# Antibody Fv design against a Bacteroidales acyltransferase

This site on a Bacteroidales acyltransferase posed a mixed chemical problem: aromatic and aliphatic side chains lay among polar groups and glycine-rich loops with accessible backbone. A binder had to cover the greasy parts without leaving buried polar groups unpaired. All structures and binding effects here were computed, so experiments might show something different.

Target sequence: MVIQKQSLKTAVEGIFIGKDVWIGAQCSILKGAKINNGAVIGAQSLVNKEIPSYAVAFGTPAEVKSYRK

Starting Fv: VH: EVQLLESGGGLVQPGGSLRLSCAASGFTFSSYNMAWVRQAPGKGLEWVSLLQRDGSRAYYADSVKGRFTISRDNSKNTLFLQMNRLRVEDTAVYFCVRSDGSDIGYFHLWGRGTLVTVSS VL: DIQMTQSPSTLSASVGDRVTMTCRASQTVFDLLAWYQQKPGKAPKLLIYQASKSASGIPSRFSGSGSGTEFTLTISSLQPDDVATYYCQQAFLTYTFGLGTKVEIK

This is the structural model for those sequences.
């Protein structure tokens, strides 16, 4: 799933995605993921946990590497 | 000594197939994501494919999706690229690259490349 | 798709000069940007990742800056060993490389 712009908050099978979330191409968003407002997920990342607001995260699994702010 | 060594390049006609291999040594191969990046003669770099360290997920550039298949054999420390229905625009040096799983998207170890020429 | 535009295409400078080159993305890539050096006949080498972080073993004269859509690679004092083509690469929407900046000694 690729989300370039803000999307609605989503609670699907234990997945939460906040507002102003940017998700790169070919990411996997698994049960238990919570991607908070303003977070950025780099391409081909696997998200299986909480990503803090405005964090830039990537990898398999995705880990916080920097912040937008 | 950390090394990646590609083989299997050569001359092939359009529509043909080739299988590239990349032998890894000097590091724990099964701990790293692996990728292929290519460079057409006199041109820039183009990412082709990436495979996760356990082989569970493969990713492809749109230009090769459906024609190329990336795979690995962790017991033999080898990465593969099966290239089918080759086109002239696939002509390039193909580099085997290692990507750290926590730093996916950055390519810190490169082989020396193997040349694939697709020509009538 | 994200297009990466590098400028200039070719840069000529003297040993000891401070040189800069730019990379522009067609949309934001945040700080998800890398720089590579490629010498003739050789594979590329990672210099900078996450816009400004140095890869292991890279001389301190190389530095990166920028975020969003505009990025700069700087060589603080050009050396003969720095003759190469430099590529930027974004890692936000898959992986796209720029076309490169070729650096020469005049």
């Amino acid at each position: 799933m690729v989300i370039q712009k803000q999307s609605l908050k989503t609670a699907v099978e234990g997945i939460f995605i906040g507002k102003d979330v940017w998700i790169g191409a070919q990411c996997s968003i698994l049960k238990g993921a919570k991607i908070n407002n303003g977070a950025v997920i780099g391409a081909q990342s696997l998200v299986n946990k909480e990503i803090p607001s405005y964090a830039v995260a990537f990898g398999t699994p995705a880990e916080v590497k920097s912040y937008r702010k | 000594e950390v090394q990646l060594l590609e083989s299997g390049g050569g001359l092939v006609q359009p529509g043909g197939s080739l299988r590239l291999s990349c032998a890894a040594s000097g590091f724990t191969f099964s701990s790293y994501n692996m990728a292929w990046v290519r460079q057409a003669p006199g041109k820039g770099l183009e990412w082709v494919s990436l495979l996760q360290r356990d082989g569970s997920r493969a990713y492809y550039a749109d230009s090769v999706k459906g024609r190329f298949t990336i795979s690995r054999d962790n017991s033999k420390n080898t990465l593969f690229l099966q290239m089918n229905r080759l086109r002239v625009e696939d002509t390039a040096v193909y580099f085997c690259v290692r990507s750290d799983g926590s730093d996916i998207g950055y390519f810190h170890l490169w082989g020396r490349g193997t040349l694939v020429t697709v020509s009538s | 798709d994200i297009q990466m535009t590098q400028s200039p295409s070719t840069l000529s400078a003297s040993v000891g000069d401070r040189v800069t080159m730019t990379c522009r993305a067609s949309q934001t890539v945040f700080d998800l940007l890398a720089w590579y050096q490629q010498k003739p006949g050789k594979a590329p080498k990672l210099l900078i990742y996450q816009a400004s972080k140095s890869a292991s073993g890279i001389p301190s004269r190389f530095s990166g800056s920028g975020s969003g859509t505009e990025f700069t690679l700087t060589i603080s004092s050009l050396q003969p060993d720095d003759v190469a083509t430099y590529y930027c690469q974004q890692a936000f929407l898959t992986y796209t490389f720029g076309l490169g900046t070729k650096v020469e000694i005049k």

Binder residues carry HC (heavy chain) or LC (light chain), and unprefixed residues belong to the target. Numbering is sequential along each chain. Each mutant was made from, and compared with, the best design so far, called the template.

## 1. HC F107Y

HC Phe107, in CDR-H3, had no steady target contact. Judged against the template, adding a hydroxyl conferred no change in predicted binding. The tyrosine also stayed clear of the target, which may explain the indifference, and was not kept.

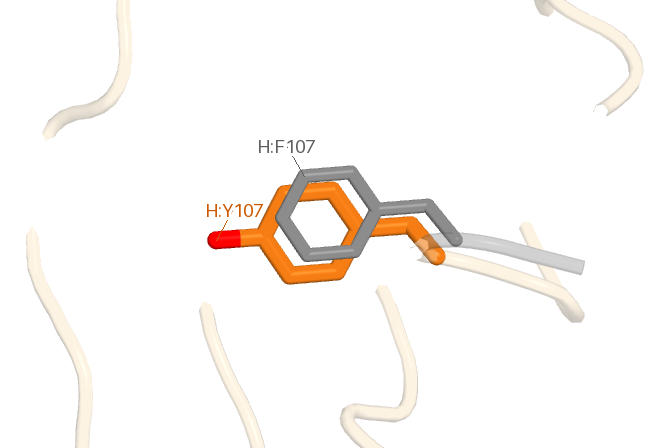
HC F107Y has no target residue near enough to draw; close-ups show old side chains gray, new ones orange and target residues blue. These views use one predicted model apiece and draw its polar contacts as dashes; a bond that most other predictions lack is treated as absent in the text.

## 2. HC G101R and LC T94P

HC Gly101 in CDR-H3 grazed Gly59 and Thr60, while LC Thr94 in CDR-L3 grazed Ala25, Gln26 and Ala43. With both changes, the binder's predicted rank fell far below the template's. No reliable pose emerged. Arginine's bulk or proline's rigidity could have distorted a binding loop.

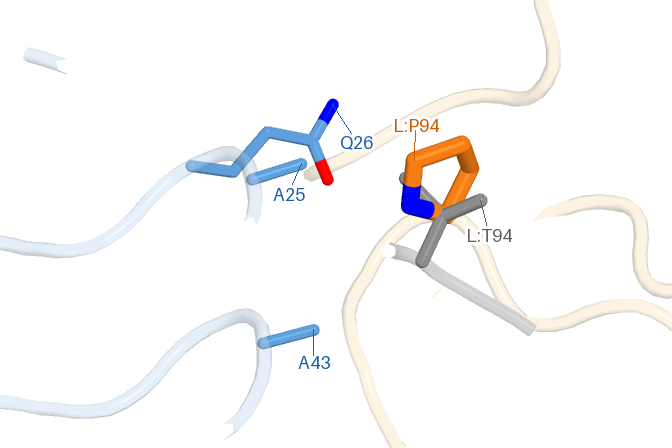
LC T94P, laid onto the template's pose, beside Ala25, Gln26 and Ala43.

## 3. HC R53K and LC L32S

HC Arg53 in CDR-H2 just reached Thr60, and LC Leu32 in CDR-L1 rested against Val56 and Phe58. The changes likely made this a much looser binder than the template. Its placement was uncertain. Serine would leave hydrophobic strand surface uncovered, though the lysine may also have mattered.

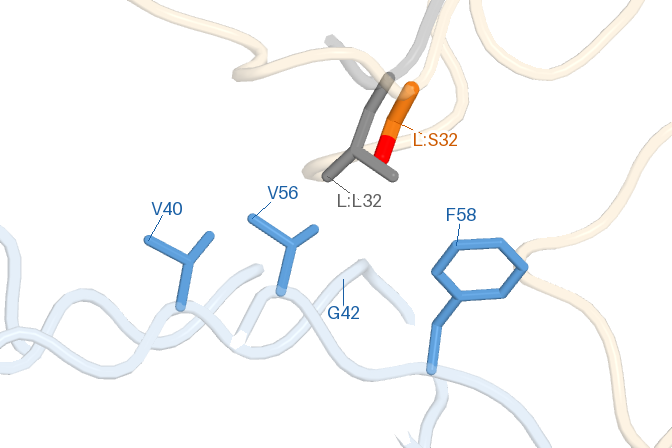
LC L32S, laid onto the template's pose, near Val56 and Phe58.

## 4. HC I104T and LC A91F

HC Ile104 in CDR-H3 lay against Gln44, Phe58 and Gly59. LC Ala91 in CDR-L3 made a backbone hydrogen bond with Ala43. Predicted binding was enhanced, and this mutant became the template.

HC Thr104 hydrogen-bonded to the backbone of Ala43 and Gly59, while LC Phe91 kept its backbone bond and added contact with Phe58. The pair plausibly divided the work, with a hydroxyl serving the polar backbone and a ring covering the aromatic side chain.

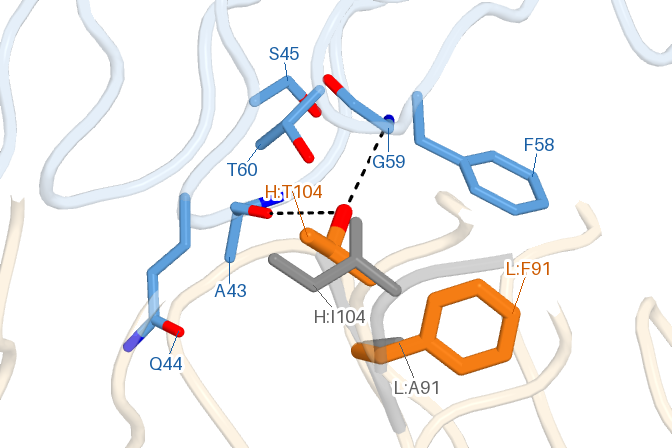
HC I104T and LC A91F among Ala43, Gln44, Phe58 and Gly59.

## 5. LC F92K and LC T94E

LC Phe92 in CDR-L3 covered Trp22, Ile23, Gly24 and Val40 and bonded backbone to backbone with Ala43. LC Thr94 skimmed Ala25, Gln26 and Ala43. According to the model, these changes likely diminished binding greatly. Lysine retained only Trp22 and the backbone bond, and glutamate gained nothing. A flexible, charged chain seemed a poor cover for this nonpolar patch.

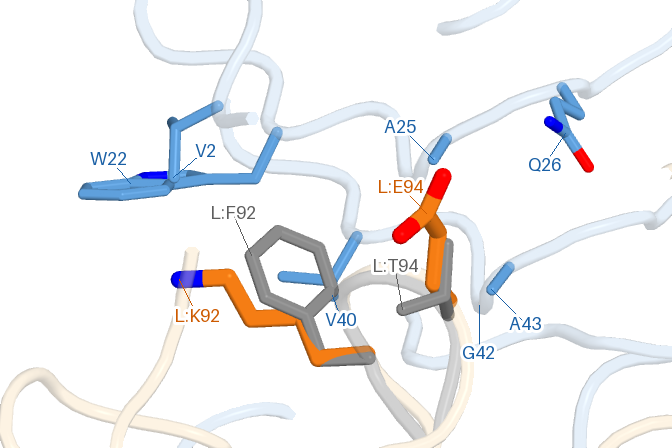
LC F92K and LC T94E near Trp22, Gln26, Val40 and Ala43.

## 6. LC D31E and LC Y95F

LC Asp31 in CDR-L1 hydrogen-bonded to Ser66. LC Tyr95 in CDR-L3 leaned on Ala43 and Gln44, hydrogen-bonding to the latter. The changes left predicted binding about level with the template and were not kept. Glutamate preserved the Ser66 bond and reached Val56, while phenylalanine kept the packing without the Gln44 bond. That bond was apparently dispensable, or its loss was offset.

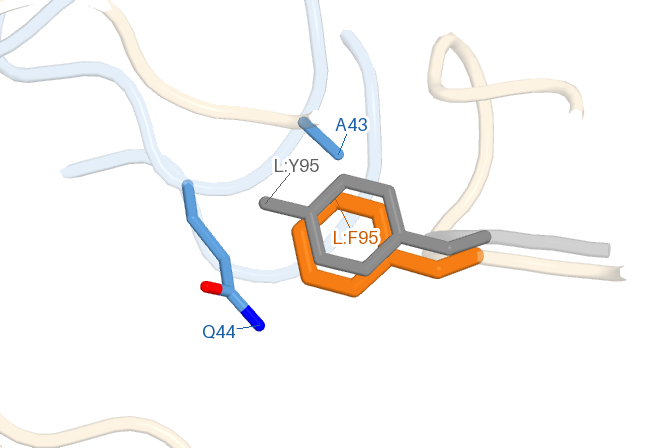
LC Y95F beside Ala43 and Gln44.

## 7. HC T104I and LC D31I

HC Thr104 bonded to the backbone of Ala43 and Gly59, and LC Asp31 to Ser66. With two isoleucines, the binder likely ranked below the template. HC Ile104 touched Gln44 and Gly59, and LC Ile31 touched Val56, but the hydrogen bonds were gone. Nonpolar contact seemingly could not replace them at one or both positions.

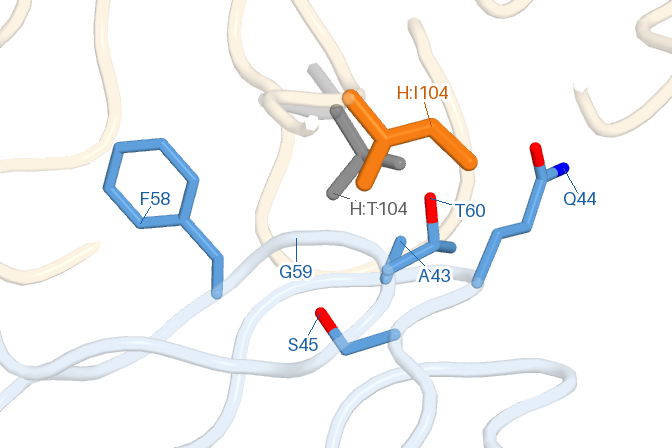
HC T104I near Ala43, Gln44 and Gly59.

## 8. LC F30L and LC F92D

LC Phe30 in CDR-L1 sat against Trp22, Val40 and Arg68, sharing the first two with LC Phe92. Replacing both rings was predicted to make a far looser binder. The model found no dependable pose. Losing aromatic cover while placing a carboxylate by a hydrophobic patch was a plausible cause.

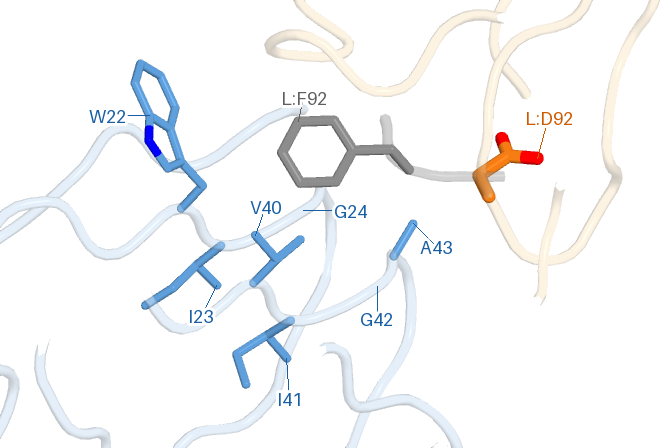
LC F92D facing Trp22, Gly24 and Val40.

## 9. HC L50I and LC F92V

HC Leu50 in CDR-H2 brushed Gln44, and LC Phe92 spanned the Trp22 patch. This mutant's computed binding was sharply diminished. Isoleucine settled against Gln44, but valine reached only Trp22 and lost the Ala43 backbone bond. Hydrophobicity without a ring's breadth appeared insufficient, although the changes were not separated.

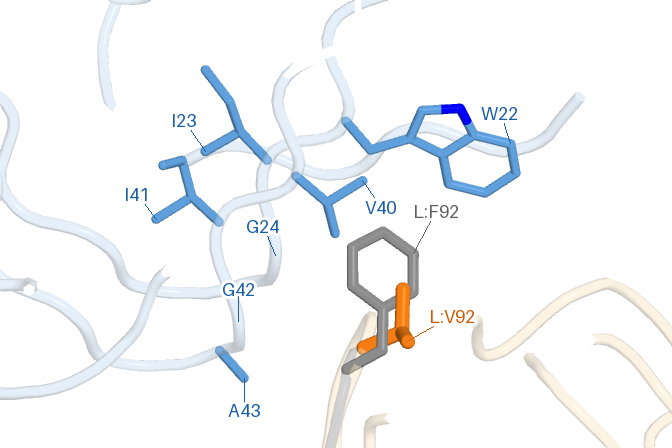
LC F92V near Trp22, Val40 and Ala43.

## 10. HC R53V and LC F91G

In the template, HC Arg53 bonded to the Thr60 backbone and LC Phe91 contacted Phe58. The model indicated that these changes greatly weakened binding. Both contacts vanished, although glycine kept the Ala43 backbone bond. Valine cannot offer a side-chain hydrogen bond, and glycine probably left a gap and a floppier loop.

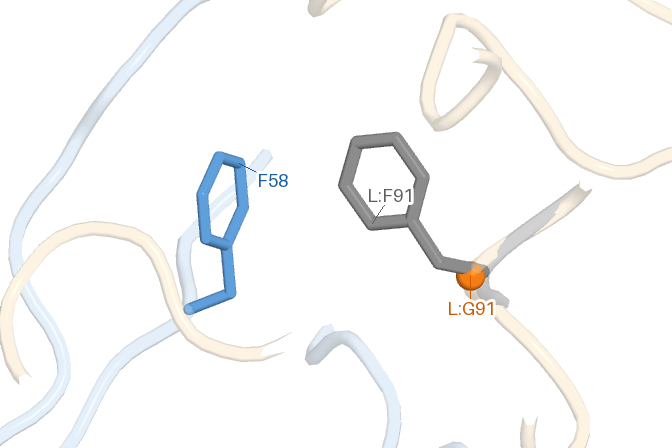
LC F91G beside Phe58.

## 11. HC Y59T and LC F92N

HC Tyr59 in CDR-H2 lay along Gln26 and Gln44, and LC Phe92 covered the Trp22 patch. Against the template, the changes conferred diminished predicted binding. Threonine kept its neighbors and added a hydrogen bond to Gln44, whereas asparagine held only the Ala43 backbone bond. The uncovered patch probably outweighed the new bond.

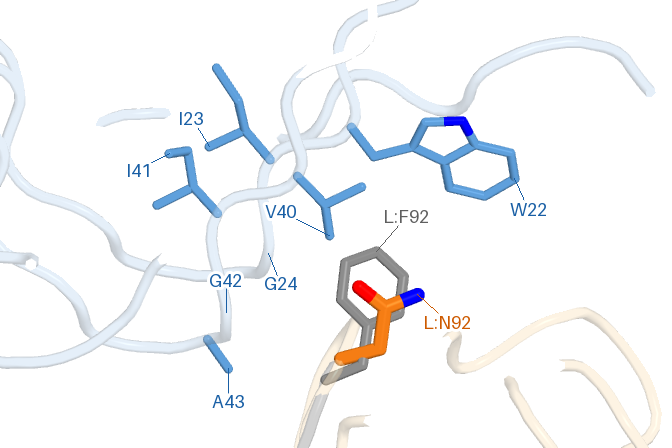
LC F92N near Trp22, Val40 and Ala43.

## 12. LC F91I

LC Phe91 touched Phe58 and bonded through its backbone to Ala43. With isoleucine, the binder was predicted to rank below the template. Both interactions survived, but LC Gln50 lost its bond to Ser66 and LC Lys53 its bond to the Lys65 backbone. A flat ring may have fitted Phe58 better than a branched chain, helping to align CDR-L2.

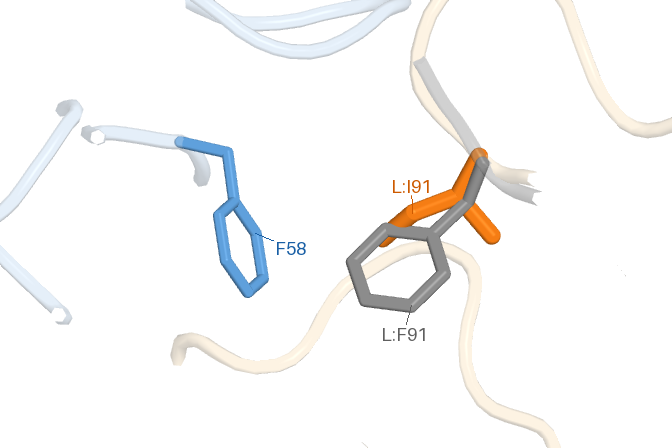
LC F91I beside Phe58.

## 13. HC S99N and HC F107Y

Neither HC Ser99 nor HC Phe107, both in CDR-H3, steadily touched the target. The changes likely made a tighter binder, which became the template. The new residues made no steady contact either, and gains and losses elsewhere did not explain the result. HC F107Y alone had been neutral on the starting design, so the asparagine or the combination may have reshaped the loop.

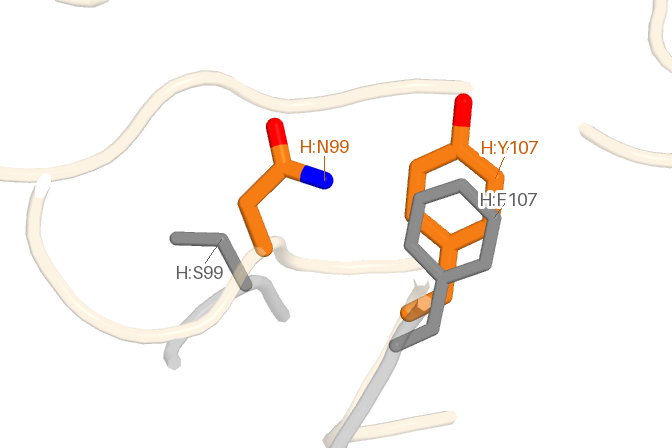
HC F107Y and HC S99N, with no target residue near enough to draw.

## 14. HC H108P and LC L93D

HC His108 in CDR-H3 had no steady contact, and LC Leu93 in CDR-L3 only skimmed Ile23, Gly24, Ala25 and Ala43. Modelled binding was enhanced, and both changes were carried forward.

Aspartate hydrogen-bonded to the Ala25 backbone and lay against Lys5, whose positive charge may have suited it. Proline stayed off the target but could have stiffened CDR-H3, and HC Asn33 gained a bond to Thr60. Neither change could be credited alone.

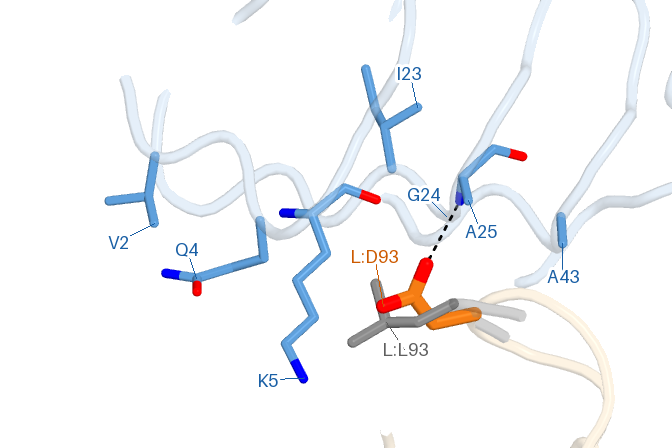
LC L93D near Lys5, Gly24 and Ala25.

## 15. HC S102G

HC Ser102 in CDR-H3 hydrogen-bonded to Thr60 through its backbone. By the model's account, glycine likely had no effect on binding, and the template stood. The bonding persisted, suggesting that the side chain contributed little.

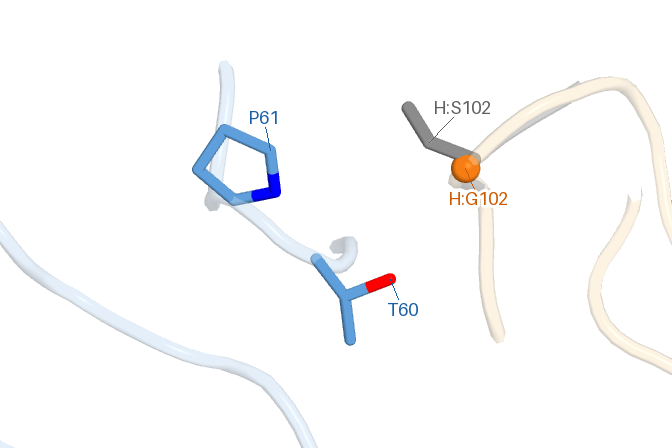
HC S102G beside Thr60 and Pro61.

## 16. LC Y95T

LC Tyr95 still contacted Ala43 and Gln44, with a hydrogen bond to the latter. Threonine conferred improved predicted binding and entered the template. It made no steady target contact itself, but HC Thr104 regained an Ala43 backbone bond and packing against Gln44. Removing the ring, which phenylalanine had preserved, may have let CDR-H3 seat better.

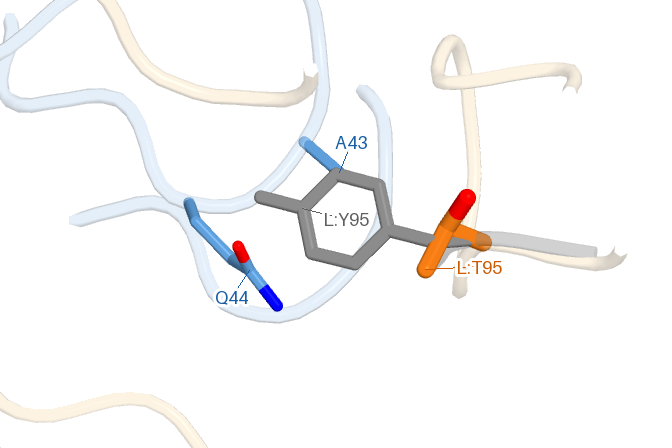
LC Y95T near Ala43 and Gln44.

## 17. LC D31N and LC F92S

LC Asp31 bonded to Ser66, and LC Phe92 covered the Trp22 patch. With these changes, the binder likely ranked far below the template. Asparagine maintained the Ser66 bond, while serine kept only the Ala43 backbone bond. The missing ring was again the likelier cause, though the lost charge may have contributed.

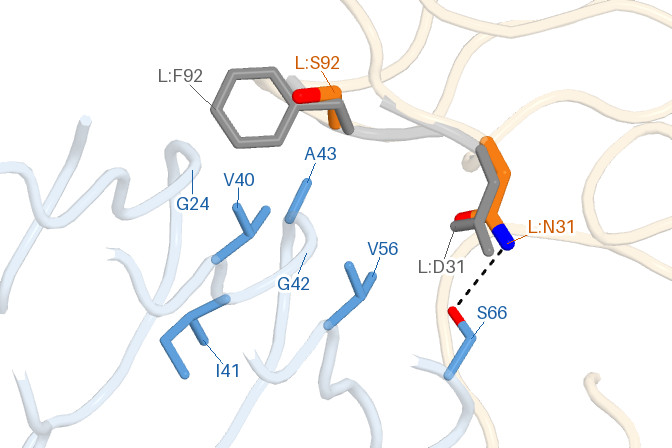
LC F92S and LC D31N near Val40, Ala43 and Ser66.

## 18. HC T104S and LC L32I

HC Thr104 bonded to the Ala43 and Gly59 backbone and touched Gln44 and Gly59. LC Leu32 rested on Val56 and Phe58. These conservative changes were predicted to make a much looser binder. Serine lost Gly59 entirely, while isoleucine kept both neighbors. Threonine's methyl may have oriented its hydroxyl, or isoleucine's branching may have fitted poorly.

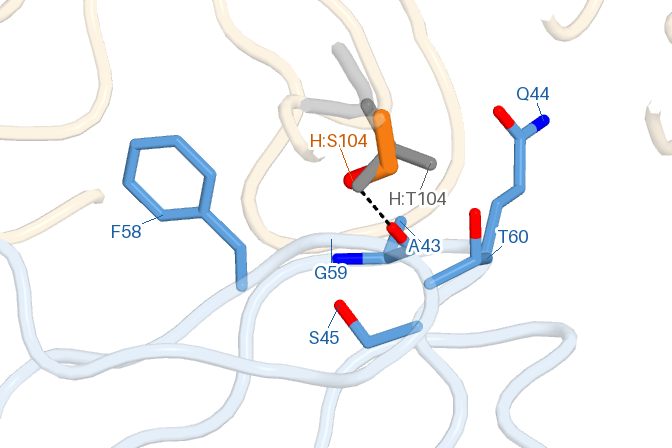
HC T104S near Ala43, Gln44 and Gly59.

## What the predictions favored

Mutant 16 was the best design, with a confidently modelled interface and predicted binding far better than the start. It carried HC S99N, I104T, F107Y and H108P, with LC A91F, L93D and Y95T.

Final Fv: VH: EVQLLESGGGLVQPGGSLRLSCAASGFTFSSYNMAWVRQAPGKGLEWVSLLQRDGSRAYYADSVKGRFTISRDNSKNTLFLQMNRLRVEDTAVYFCVRNDGSDTGYYPLWGRGTLVTVSS VL: DIQMTQSPSTLSASVGDRVTMTCRASQTVFDLLAWYQQKPGKAPKLLIYQASKSASGIPSRFSGSGSGTEFTLTISSLQPDDVATYYCQQFFDTTTFGLGTKVEIK

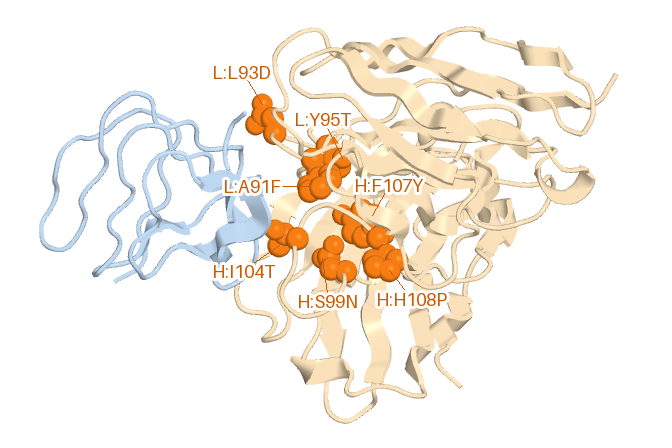
The final complex, with the target pale blue, the binder pale orange and side chains that differ from the start as orange spheres.

The predictions favored broad hydrophobic cover on two patches. LC Phe30 and LC Phe92 covered Trp22 and Val40, while LC Leu32, LC Phe91 and HC Tyr106 gathered around Phe58. Every mutant lacking LC Phe92 fared worse, though each carried a second change. At LC 91, phenylalanine directly outperformed isoleucine.

Around those patches, the model preferred polar partners: HC Thr104 for the Ala43 and Gly59 backbone, LC Asp93 for the Ala25 backbone, and an acidic LC 31 for Ser66. A small side chain suited LC 95, even at the cost of direct contacts, and HC 102 tolerated glycine.

The predictions argued against shrinking or charging the side chains over the hydrophobic patches, and against trading hydrogen-bonding groups for purely aliphatic ones where the target offered backbone.